# Fitting a nanobody to OsmC

The nanobody in this design run covers a mostly helical surface of osmotically inducible protein OsmC from Desulfovibrio, where arginine and lysine side chains lie beside nonpolar ones.

Target sequence: MDNSVLNVTFDGGMRISATIRGFGVHTDQKPEQGGENSAPTPFELFFASLATCAGVFAKRFCDRKGISAEGLSIAVECEFDPDPKKYRAQKITTVITLPPGFPQEYETALVRTVEGCPVKKQVMEPPQFETRLVR

Starting nanobody: QVQLAETGGGLVQPGGARTLSCAASESLDNFNEMGWYRQAPGKPRELVAEIVVGSVPLYGDSLKGRFTISRDNAANTVNLQMNNLAPEDTALYYCNAYFSDLYTYEDYWGQGTQVTVSS

In silico complex, binder last:
């Protein structure tokens, strides 16, 4: 819809936070990376965005079809590149656990709906990146 | 504004058949779901048939086997073939298209086309 500005604050140590529409989002690092493990890493928030978007679309699907979402769950599994110098996700799998009694005829439609989640599409069609400095 | 126009309604004898057509003002490829719903007097609107992109068609209870939804890309229409019609199929039939992306999720509805099965 509109262009957005998201501002970051440096909270001490390796703690980095952002405010989004008045909501706080907090990150830290693991001790081996200089942090105190007080919050997820930025990379872990990337997976959280994929997982929650899948959740929104799965929930929306169930609501639209009049299907109970009780027992529905979403997990995102990541397989990393085995080369330790390339710290990069190689395969990301969205795992949908169906509620008991979920109609079989809707299974493929649910998968296709979740696969269309916009956060995942943004990864599949990456934006242009640019960095500029201001004195 | 997306516009949906239904055609094909009218009076049908019991046991008869009829095809409803829904023309969209833009490409059918722009929508995540397309379908047909109906509303009989004094009853809530109910699903007749729908297509979720990339999936097999889905049908309302008790309508499977008699009704078939299909997509005609050349005509840019979503069609509903109705067979073995009975008086309980008398209703106003609505075309629906559903769009969902990062910023917007919306339903679009046609004005409806009346199917009346004589008793």
């Amino acid at each position: 819809m509109d262009n957005s500005v998201l501002n970051v604050t440096f909270d001490g140590g390796m703690r980095i936070s952002a405010t989004i529409r008045g909501f706080g989002v907090h990150t830290d690092q693991k001790p081996e990376q200089g942090g105190e493990n007080s919050a997820p890493t930025p990379f872990e928030l990337f997976f959280a965005s994929l997982a929650t978007c899948a959740g929104v679309f799965a929930k929306r699907f169930c609501d639209r079809k009049g299907i109970s979402a009780e027992g529905l769950s979403i997990a995102v599994e990541c397989e990393f590149d085995p080369d330790p110098k390339k710290y990069r996700a190689q395969k990301i799998t969205t795992v949908i656990t169906l509620p008991p009694g979920f109609p079989q005829e809707y299974e493929t439609a649910l998968v296709r709906t979740v696969e269309g989640c916009p956060v995942k599409k943004q990864v599949m069609e990456p934006p242009q990146f640019e960095t500029r400095l201001v004195r | 504004q997306v516009q949906l126009a239904e055609t094909g309604g009218g009076l049908v004898q019991p046991g008869g058949a009829r095809t409803l057509s829904c023309a969209a003002s833009e490409s059918l490829d722009n929508f995540n779901e397309m379908g047909w719903y109906r509303q009989a007097p004094g009853k809530p609107r109910e699903l007749v048939a729908e297509i979720v992109v990339g999936s097999v068609p889905l049908y309302g209870d008790s309508l499977k086997g008699r009704f078939t939804i299909s997509r005609d890309n050349a005509a840019n229409t979503v069609n509903l073939q109705m067979n073995n019609l009975a008086p309980e199929d008398t209703a106003l039939y609505y075309c629906n298209a559903y769009f969902s992306d990062l910023y917007t999720y919306e339903d679009y509805w046609g004005q409806g086309t009346q199917v009346t099965v004589s008793s």

Every structure and binding change here is computed, not measured in the lab. Numbering is sequential along each chain rather than by an antibody scheme, and residues belong to the binder unless marked as the target's. Each trial makes two substitutions in the best design so far, in or beside its binding loops, CDR1 to CDR3.

## CDR3 and CDR2 against the helices

Problem: Trial 1 is p.Asn96Ser + p.Tyr98Phe in CDR3. Tyr98 rests against target Arg64, which Asn96 only grazes. Is the variant predicted to bind more tightly than the starting design?

Solution: No, predicted binding is weaker. The variant cannot be placed reliably on the target, so its contacts are unknown. The tyrosine hydroxyl or the asparagine amide may be useful beside the arginine.

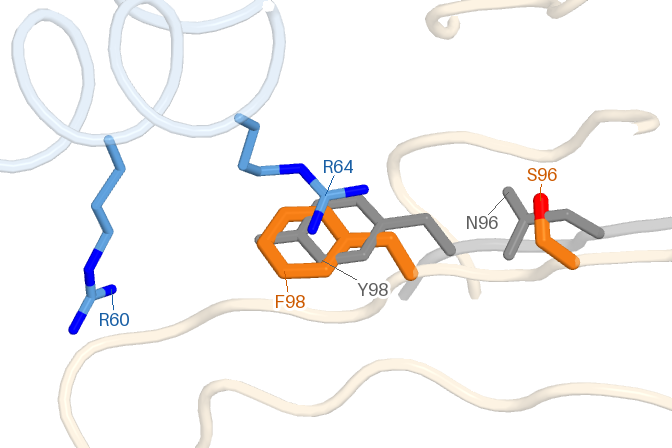
Substitutions p.Asn96Ser + p.Tyr98Phe near target Arg60 and Arg64, with old side chains gray, new ones orange and target residues blue. These views use one predicted model apiece and draw its polar contacts as dashes; the text counts only contacts that most of the models share.

Problem: Trial 2 is p.Gly54Pro + p.Tyr103Glu. The backbone of Gly54 in CDR2 hydrogen-bonds to target Arg112, and Tyr103 in CDR3 lies against target Met1. Does predicted affinity improve?

Solution: Yes, predicted affinity improves, and both substitutions carry forward. Glu103 still meets target Met1, while Pro54 has no consistent contact. Nearby, Val56 gains target Thr108 and Ala109, Leu58 trades target Glu105 for Ala109, and Ser55 leaves that alanine. Proline restricts the backbone and may settle CDR2 into a better fit, though the glutamate could also contribute.

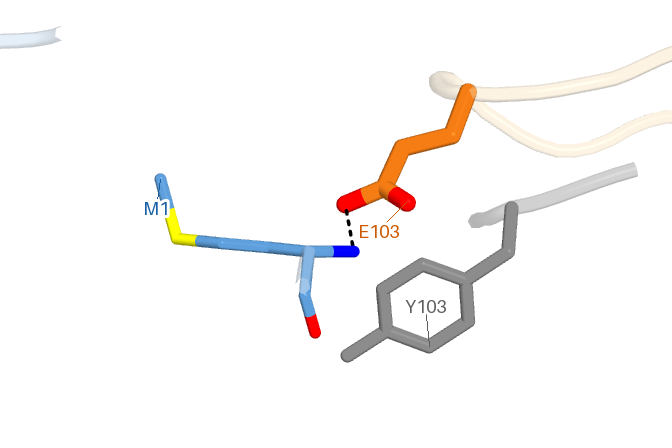
Substitution p.Tyr103Glu beside target Met1.

Problem: Trial 3 is p.Tyr98Asp + p.Asp101Glu in CDR3. Tyr98 leans on target Arg64, and the Asp101 backbone hydrogen-bonds to target Arg60. Does the pair help, hurt or make no difference?

Solution: It hurts predicted binding badly, and no dependable pose emerges. An acid beside an arginine looks attractive, but short aspartate probably cannot replace the ring's broad packing surface.

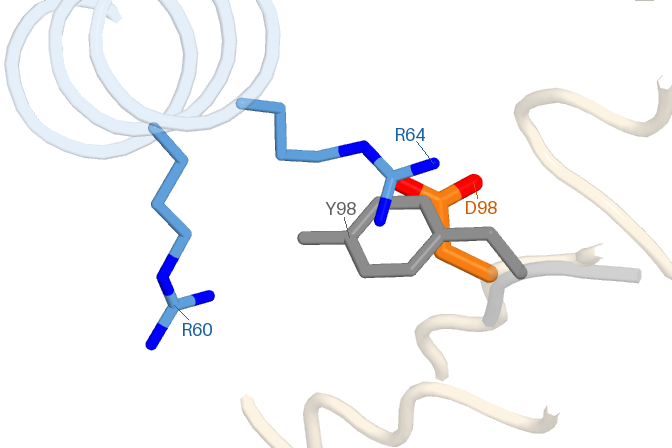
Substitution p.Tyr98Asp with target Arg60 and Arg64.

Problem: Trial 4 is p.Leu58Asp + p.Tyr98His. Leu58 in CDR2 contacts target Tyr106 and Ala109, while Tyr98 contacts target Arg64. Is this an improvement on the best design so far?

Solution: No, it is predicted to be a large step backward, with an uncertain binding position. Putting a charge against nonpolar surface is likely costly, and histidine offers a smaller ring than tyrosine.

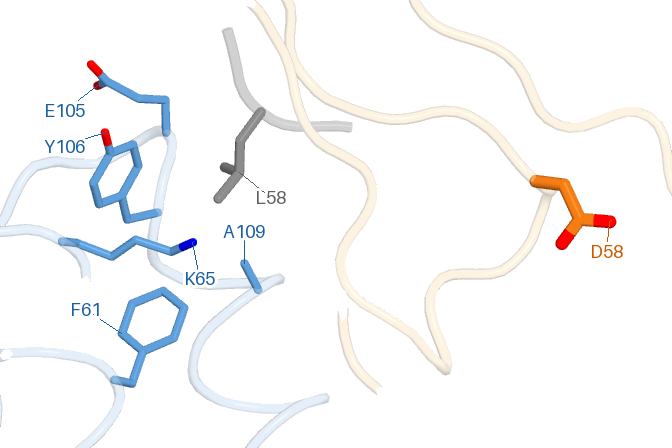
Substitution p.Leu58Asp, overlaid on the earlier design's pose, near target Lys65, Tyr106 and Ala109.

## CDR1 and its neighboring loops

Problem: Trial 5 is p.Glu33Asp + p.Val56Thr. Glu33 in CDR1 forms salt bridges with target Arg64 and Lys65, and Val56 in CDR2 sits on target Thr108 and Ala109. Is tighter binding predicted?

Solution: No, predicted binding is much weaker. Thr56 keeps valine's contacts, but Asp33 bridges only to target Arg64. Being one carbon shorter, aspartate seems unable to reach both charges. Threonine's added polarity may cost something too.

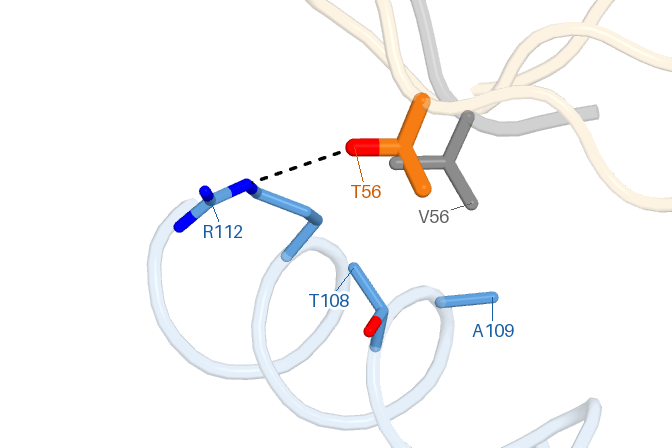
Substitution p.Val56Thr beside target Thr108, Ala109 and Arg112.

Problem: Trial 6 is p.Val52Ala + p.Asp101Ala. Val52 in CDR2 touches target Ala109, and Asp101 holds target Arg60 through its backbone. Does computed affinity rise?

Solution: No, computed affinity drops sharply, leaving no trustworthy pose to inspect. Trimming valine may leave a gap against the helix, but the two substitutions cannot be judged separately.

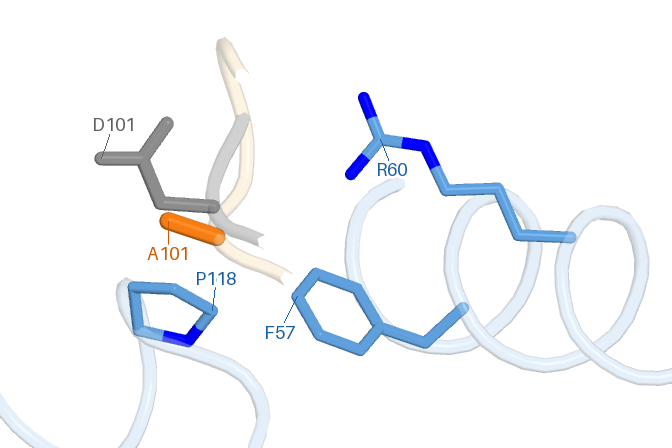
Substitution p.Asp101Ala near target Phe57, Arg60 and Pro118.

Problem: Trial 7 is p.Glu33His + p.Leu102Trp. Glu33 pairs with target Arg64 and Lys65, while Leu102 in CDR3 nestles among target Cys53, Val56, Phe57 and Pro118. Helpful, harmful or neutral?

Solution: Very harmful to predicted binding. The complex is too uncertain to show contacts, but histidine removes a negative charge facing two positive ones, and tryptophan may be too bulky for leucine's place.

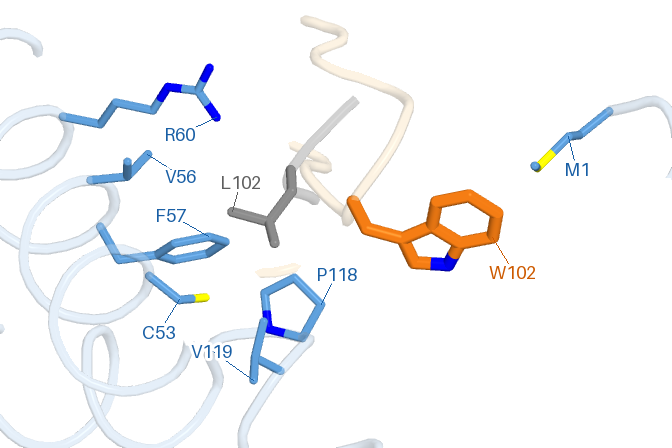
Substitution p.Leu102Trp with target Cys53, Val56, Phe57 and Pro118.

## Along target Arg60, Arg64 and Lys65

Problem: Trial 8 is p.Ser100Arg + p.Asp107Glu in CDR3. Ser100 touches target Phe57 and hydrogen-bonds to target Arg60, and Asp107 forms a salt bridge with target Arg64. Is this variant an improvement?

Solution: No, it is a major predicted setback, with no reliable placement. The new arginine plausibly crowds and repels target Arg60, while lengthening the acid could disturb its salt bridge.

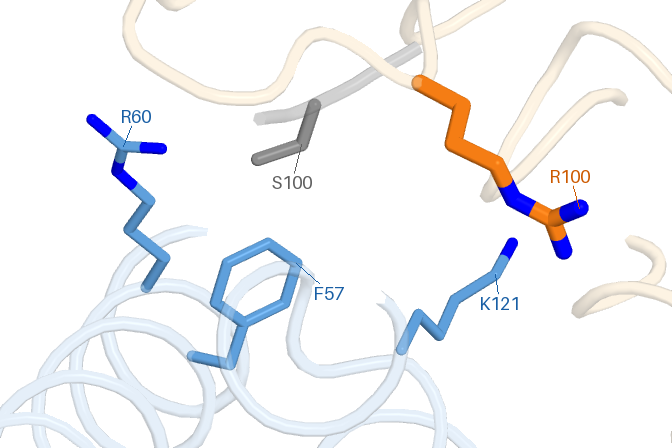
Substitution p.Ser100Arg near target Phe57, Arg60 and Lys121.

Problem: Trial 9 is p.Asp101Thr + p.Tyr105Glu. Both CDR3 residues meet target Arg60, Asp101 by a backbone hydrogen bond and Tyr105 by packing. Is the variant expected to bind more tightly?

Solution: Yes, tighter binding is predicted, and both substitutions are kept. Thr101 preserves the backbone bond. Binder Glu105 still lies against target Arg60 and adds a salt bridge, while the Leu102 backbone gains a hydrogen bond to the same arginine. This fuller engagement probably explains the pair's gain.

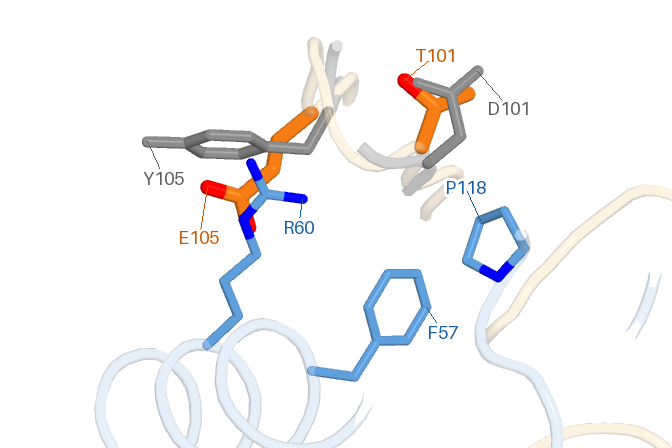
Substitutions p.Asp101Thr + p.Tyr105Glu with target Phe57, Arg60 and Pro118.

Problem: Trial 10 is p.Glu33Trp + p.Pro54Asp. Glu33 bridges target Arg64 and Lys65, and Pro54 just brushes target Arg112. Does modelled affinity improve?

Solution: No, modelled affinity falls. Trp33 lies against both basic residues, and Asp54 makes only marginal contact with target Arg112. Packing apparently fails to repay the lost salt bridges, even though binder Asp61 no longer sits near the like charge of target Glu105.

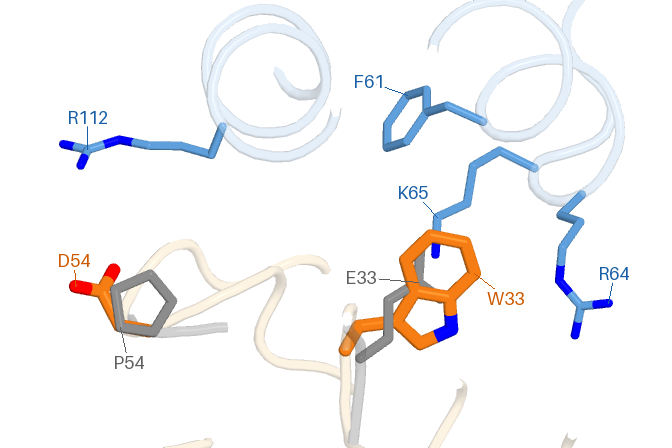
Substitutions p.Glu33Trp + p.Pro54Asp with target Arg64, Lys65 and Arg112.

Problem: Trial 11 is p.Leu58Glu + p.Asn96Asp. Leu58 now rests on target Lys65, Tyr106 and Ala109, and Asn96 hydrogen-bonds to target Arg64. Does this help, hurt or change nothing?

Solution: It hurts predicted binding severely. Asp96 gains a salt bridge to target Arg64, but Glu58 retains only target Ala109. Losing leucine's nonpolar packing may outweigh the new charge pair.

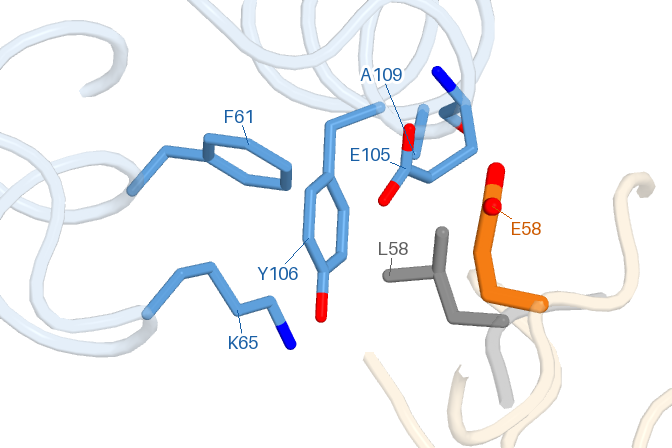
Substitution p.Leu58Glu beside target Lys65, Tyr106 and Ala109.

Problem: Trial 12 is p.Glu50Asp + p.Tyr98Asn. Glu50 in CDR2 forms a salt bridge with target Lys65, and Tyr98 lies along target Arg64. Does this beat the best design so far?

Solution: No, it is predicted to fall far behind. Both new residues keep their partners, yet binder Glu105 loses its salt bridge to target Arg60. The shorter side chains may shift the fit enough to disrupt a contact elsewhere.

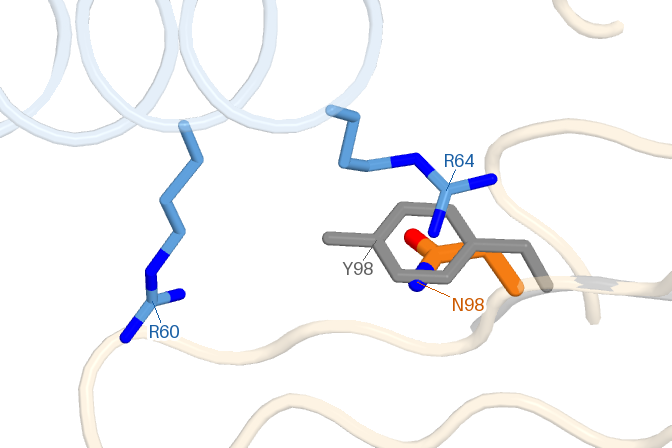
Substitution p.Tyr98Asn near target Arg60 and Arg64.

## Around target Phe57 and the adjoining surface

Problem: Trial 13 is p.Asn32Asp + p.Leu102Phe. Asn32 in CDR1 skims target Phe57. Leu102 contacts target Cys53, Val56, Phe57 and Pro118, with a backbone bond to target Arg60. Is binding predicted to tighten?

Solution: No, predicted binding is far weaker. Asp32 has no stable partner. Phe102 keeps the backbone bond and meets target Met1 and Pro118, but loses the other three nonpolar partners. The flat ring probably cannot settle where branched leucine does.

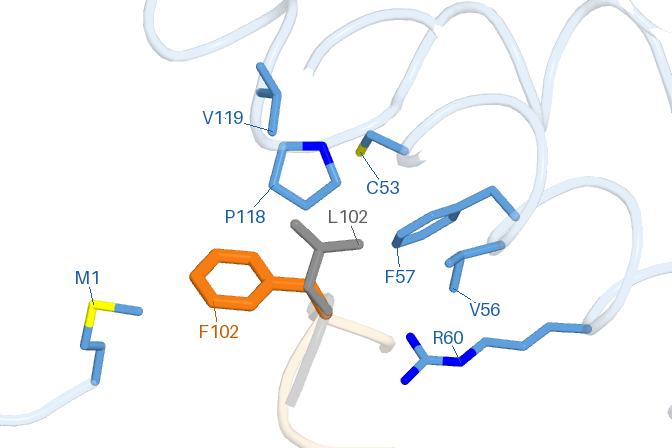
Substitution p.Leu102Phe with target Met1, Cys53, Val56, Phe57 and Pro118.

Problem: Trial 14 is p.Tyr98Trp + p.Glu103Leu. Tyr98 presses on target Arg64, while Glu103 lightly touches target Met1 and Arg60. Does predicted affinity increase?

Solution: No, predicted affinity drops steeply. Trp98 meets target Arg64 and Leu103 meets target Met1, but Leu102 loses target Phe57, Pro118 and its bond to target Arg60. Either substitution might be pulling CDR3 out of position.

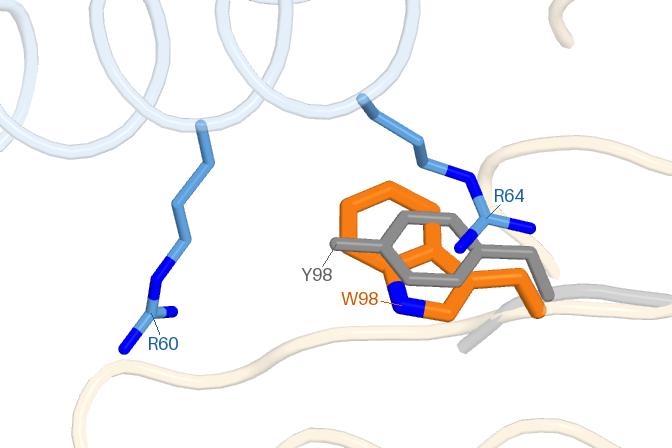
Substitution p.Tyr98Trp beside target Arg60 and Arg64.

Problem: Trial 15 is p.Glu33Asp + p.Leu58Tyr. Glu33 pairs with target Arg64 and Lys65, and Leu58 covers target Lys65, Tyr106 and Ala109. Helpful, harmful or neutral?

Solution: Strongly harmful in the prediction. Tyr58 keeps leucine's partners and adds a hydrogen bond to target Lys65, but Asp33 forms neither salt bridge and scarcely reaches target Arg64. As in trial 5, the acid's length seems to matter.

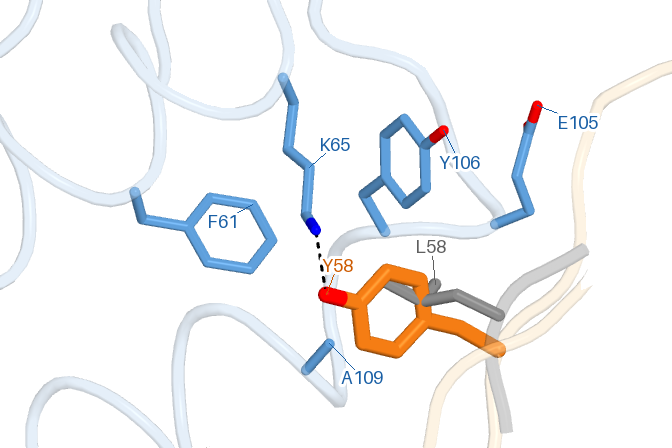
Substitution p.Leu58Tyr near target Lys65, Tyr106 and Ala109.

Problem: Trial 16 is p.Asn96Asp + p.Leu102Gly. Asn96 hydrogen-bonds to target Arg64, while Leu102 occupies the nonpolar patch around target Phe57 and bonds to target Arg60. Is this an improvement?

Solution: No, it is a predicted step backward. Asp96 again bridges to target Arg64, but Gly102 only grazes target Phe57, Arg60 and Pro118. Glycine likely leaves the patch uncovered and loosens the loop.

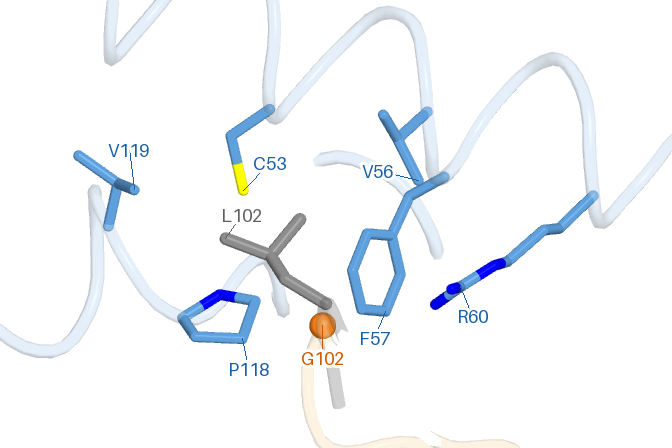
Substitution p.Leu102Gly with target Phe57, Arg60 and Pro118.

Problem: Trial 17 is p.Thr101Asp + p.Glu103Tyr, restoring two starting residues. The Thr101 backbone bonds to target Arg60, and Glu103 brushes target Met1 and Arg60. Is tighter binding expected?

Solution: No, predicted binding weakens. Asp101 keeps the backbone bond and Tyr103 rests on target Met1, so the contacts do not explain the loss.

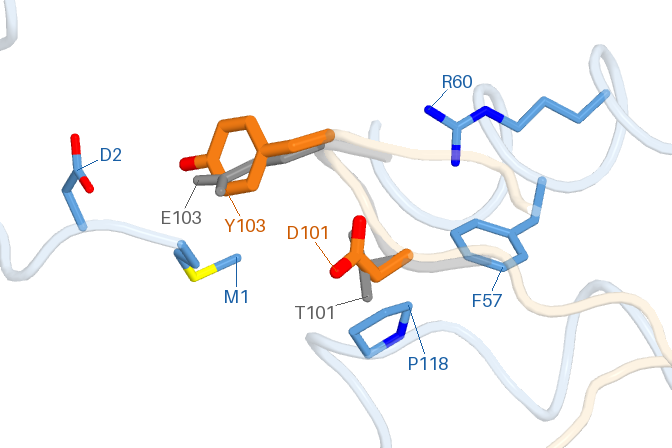
Substitutions p.Thr101Asp + p.Glu103Tyr near target Met1, Asp2 and Arg60.

Problem: Trial 18 is p.Val53Ala + p.Ser100Ala. Val53 in CDR2 makes glancing contact with target Arg112, and Ser100 hydrogen-bonds to target Arg60. Does computed affinity improve?

Solution: Yes, computed affinity improves, and both substitutions stay. Ala53 remains at the fringe of target Arg112, while Ala100 gives up the hydrogen bond and sits against target Phe57. A methyl group may suit that ring better than serine's polar side chain, although neither substitution is tested alone.

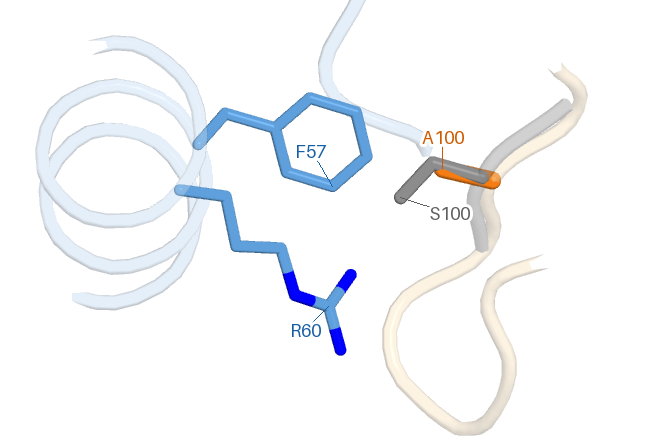
Substitution p.Ser100Ala beside target Phe57 and Arg60.

## The whole interface

The overall best design comes from trial 18 and carries p.Val53Ala + p.Gly54Pro + p.Ser100Ala + p.Asp101Thr + p.Tyr103Glu + p.Tyr105Glu. It is predicted to bind far better than the start, with moderate confidence in the modelled interface.

Final sequence: QVQLAETGGGLVQPGGARTLSCAASESLDNFNEMGWYRQAPGKPRELVAEIVAPSVPLYGDSLKGRFTISRDNAANTVNLQMNNLAPEDTALYYCNAYFATLETEEDYWGQGTQVTVSS

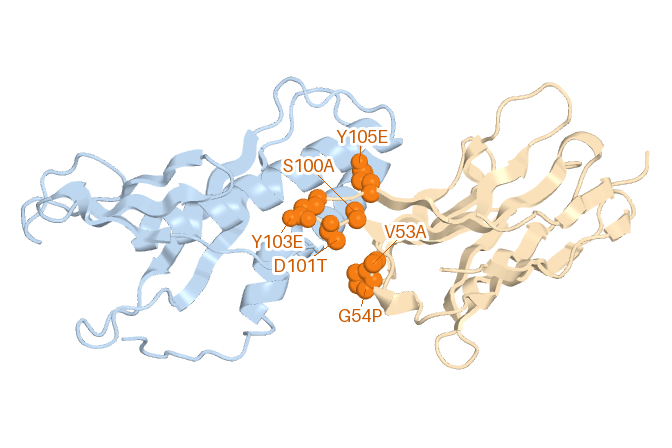
The final complex, with the target pale blue, the binder pale orange and side chains that differ from the start as orange spheres.

Because substitutions come in pairs, each position's preference is an inference. The predictions favor acids placed to reach the target's positive charges: Glu33 for target Arg64 and Lys65, Glu50 for target Lys65, Asp107 for target Arg64, and binder Glu105 for target Arg60, which the backbones of Thr101 and Leu102 also hold.

They also favor closely sized packing groups: Tyr98 on target Arg64, small Ala100 on target Phe57, and Leu102 among target Cys53, Val56, Phe57 and Pro118. In CDR2, nonpolar Val52, Val56 and Leu58 gather around target Ala109, and Pro54 now rests on target Arg112.

The predictions disfavor variants that shorten or neutralize Glu33, replace Tyr98, put an acid at 58 or arginine at 100, or swap Leu102 for an aromatic residue or glycine. On this surface, they favor negative charge where it reaches a basic partner and leaves the surrounding packing intact.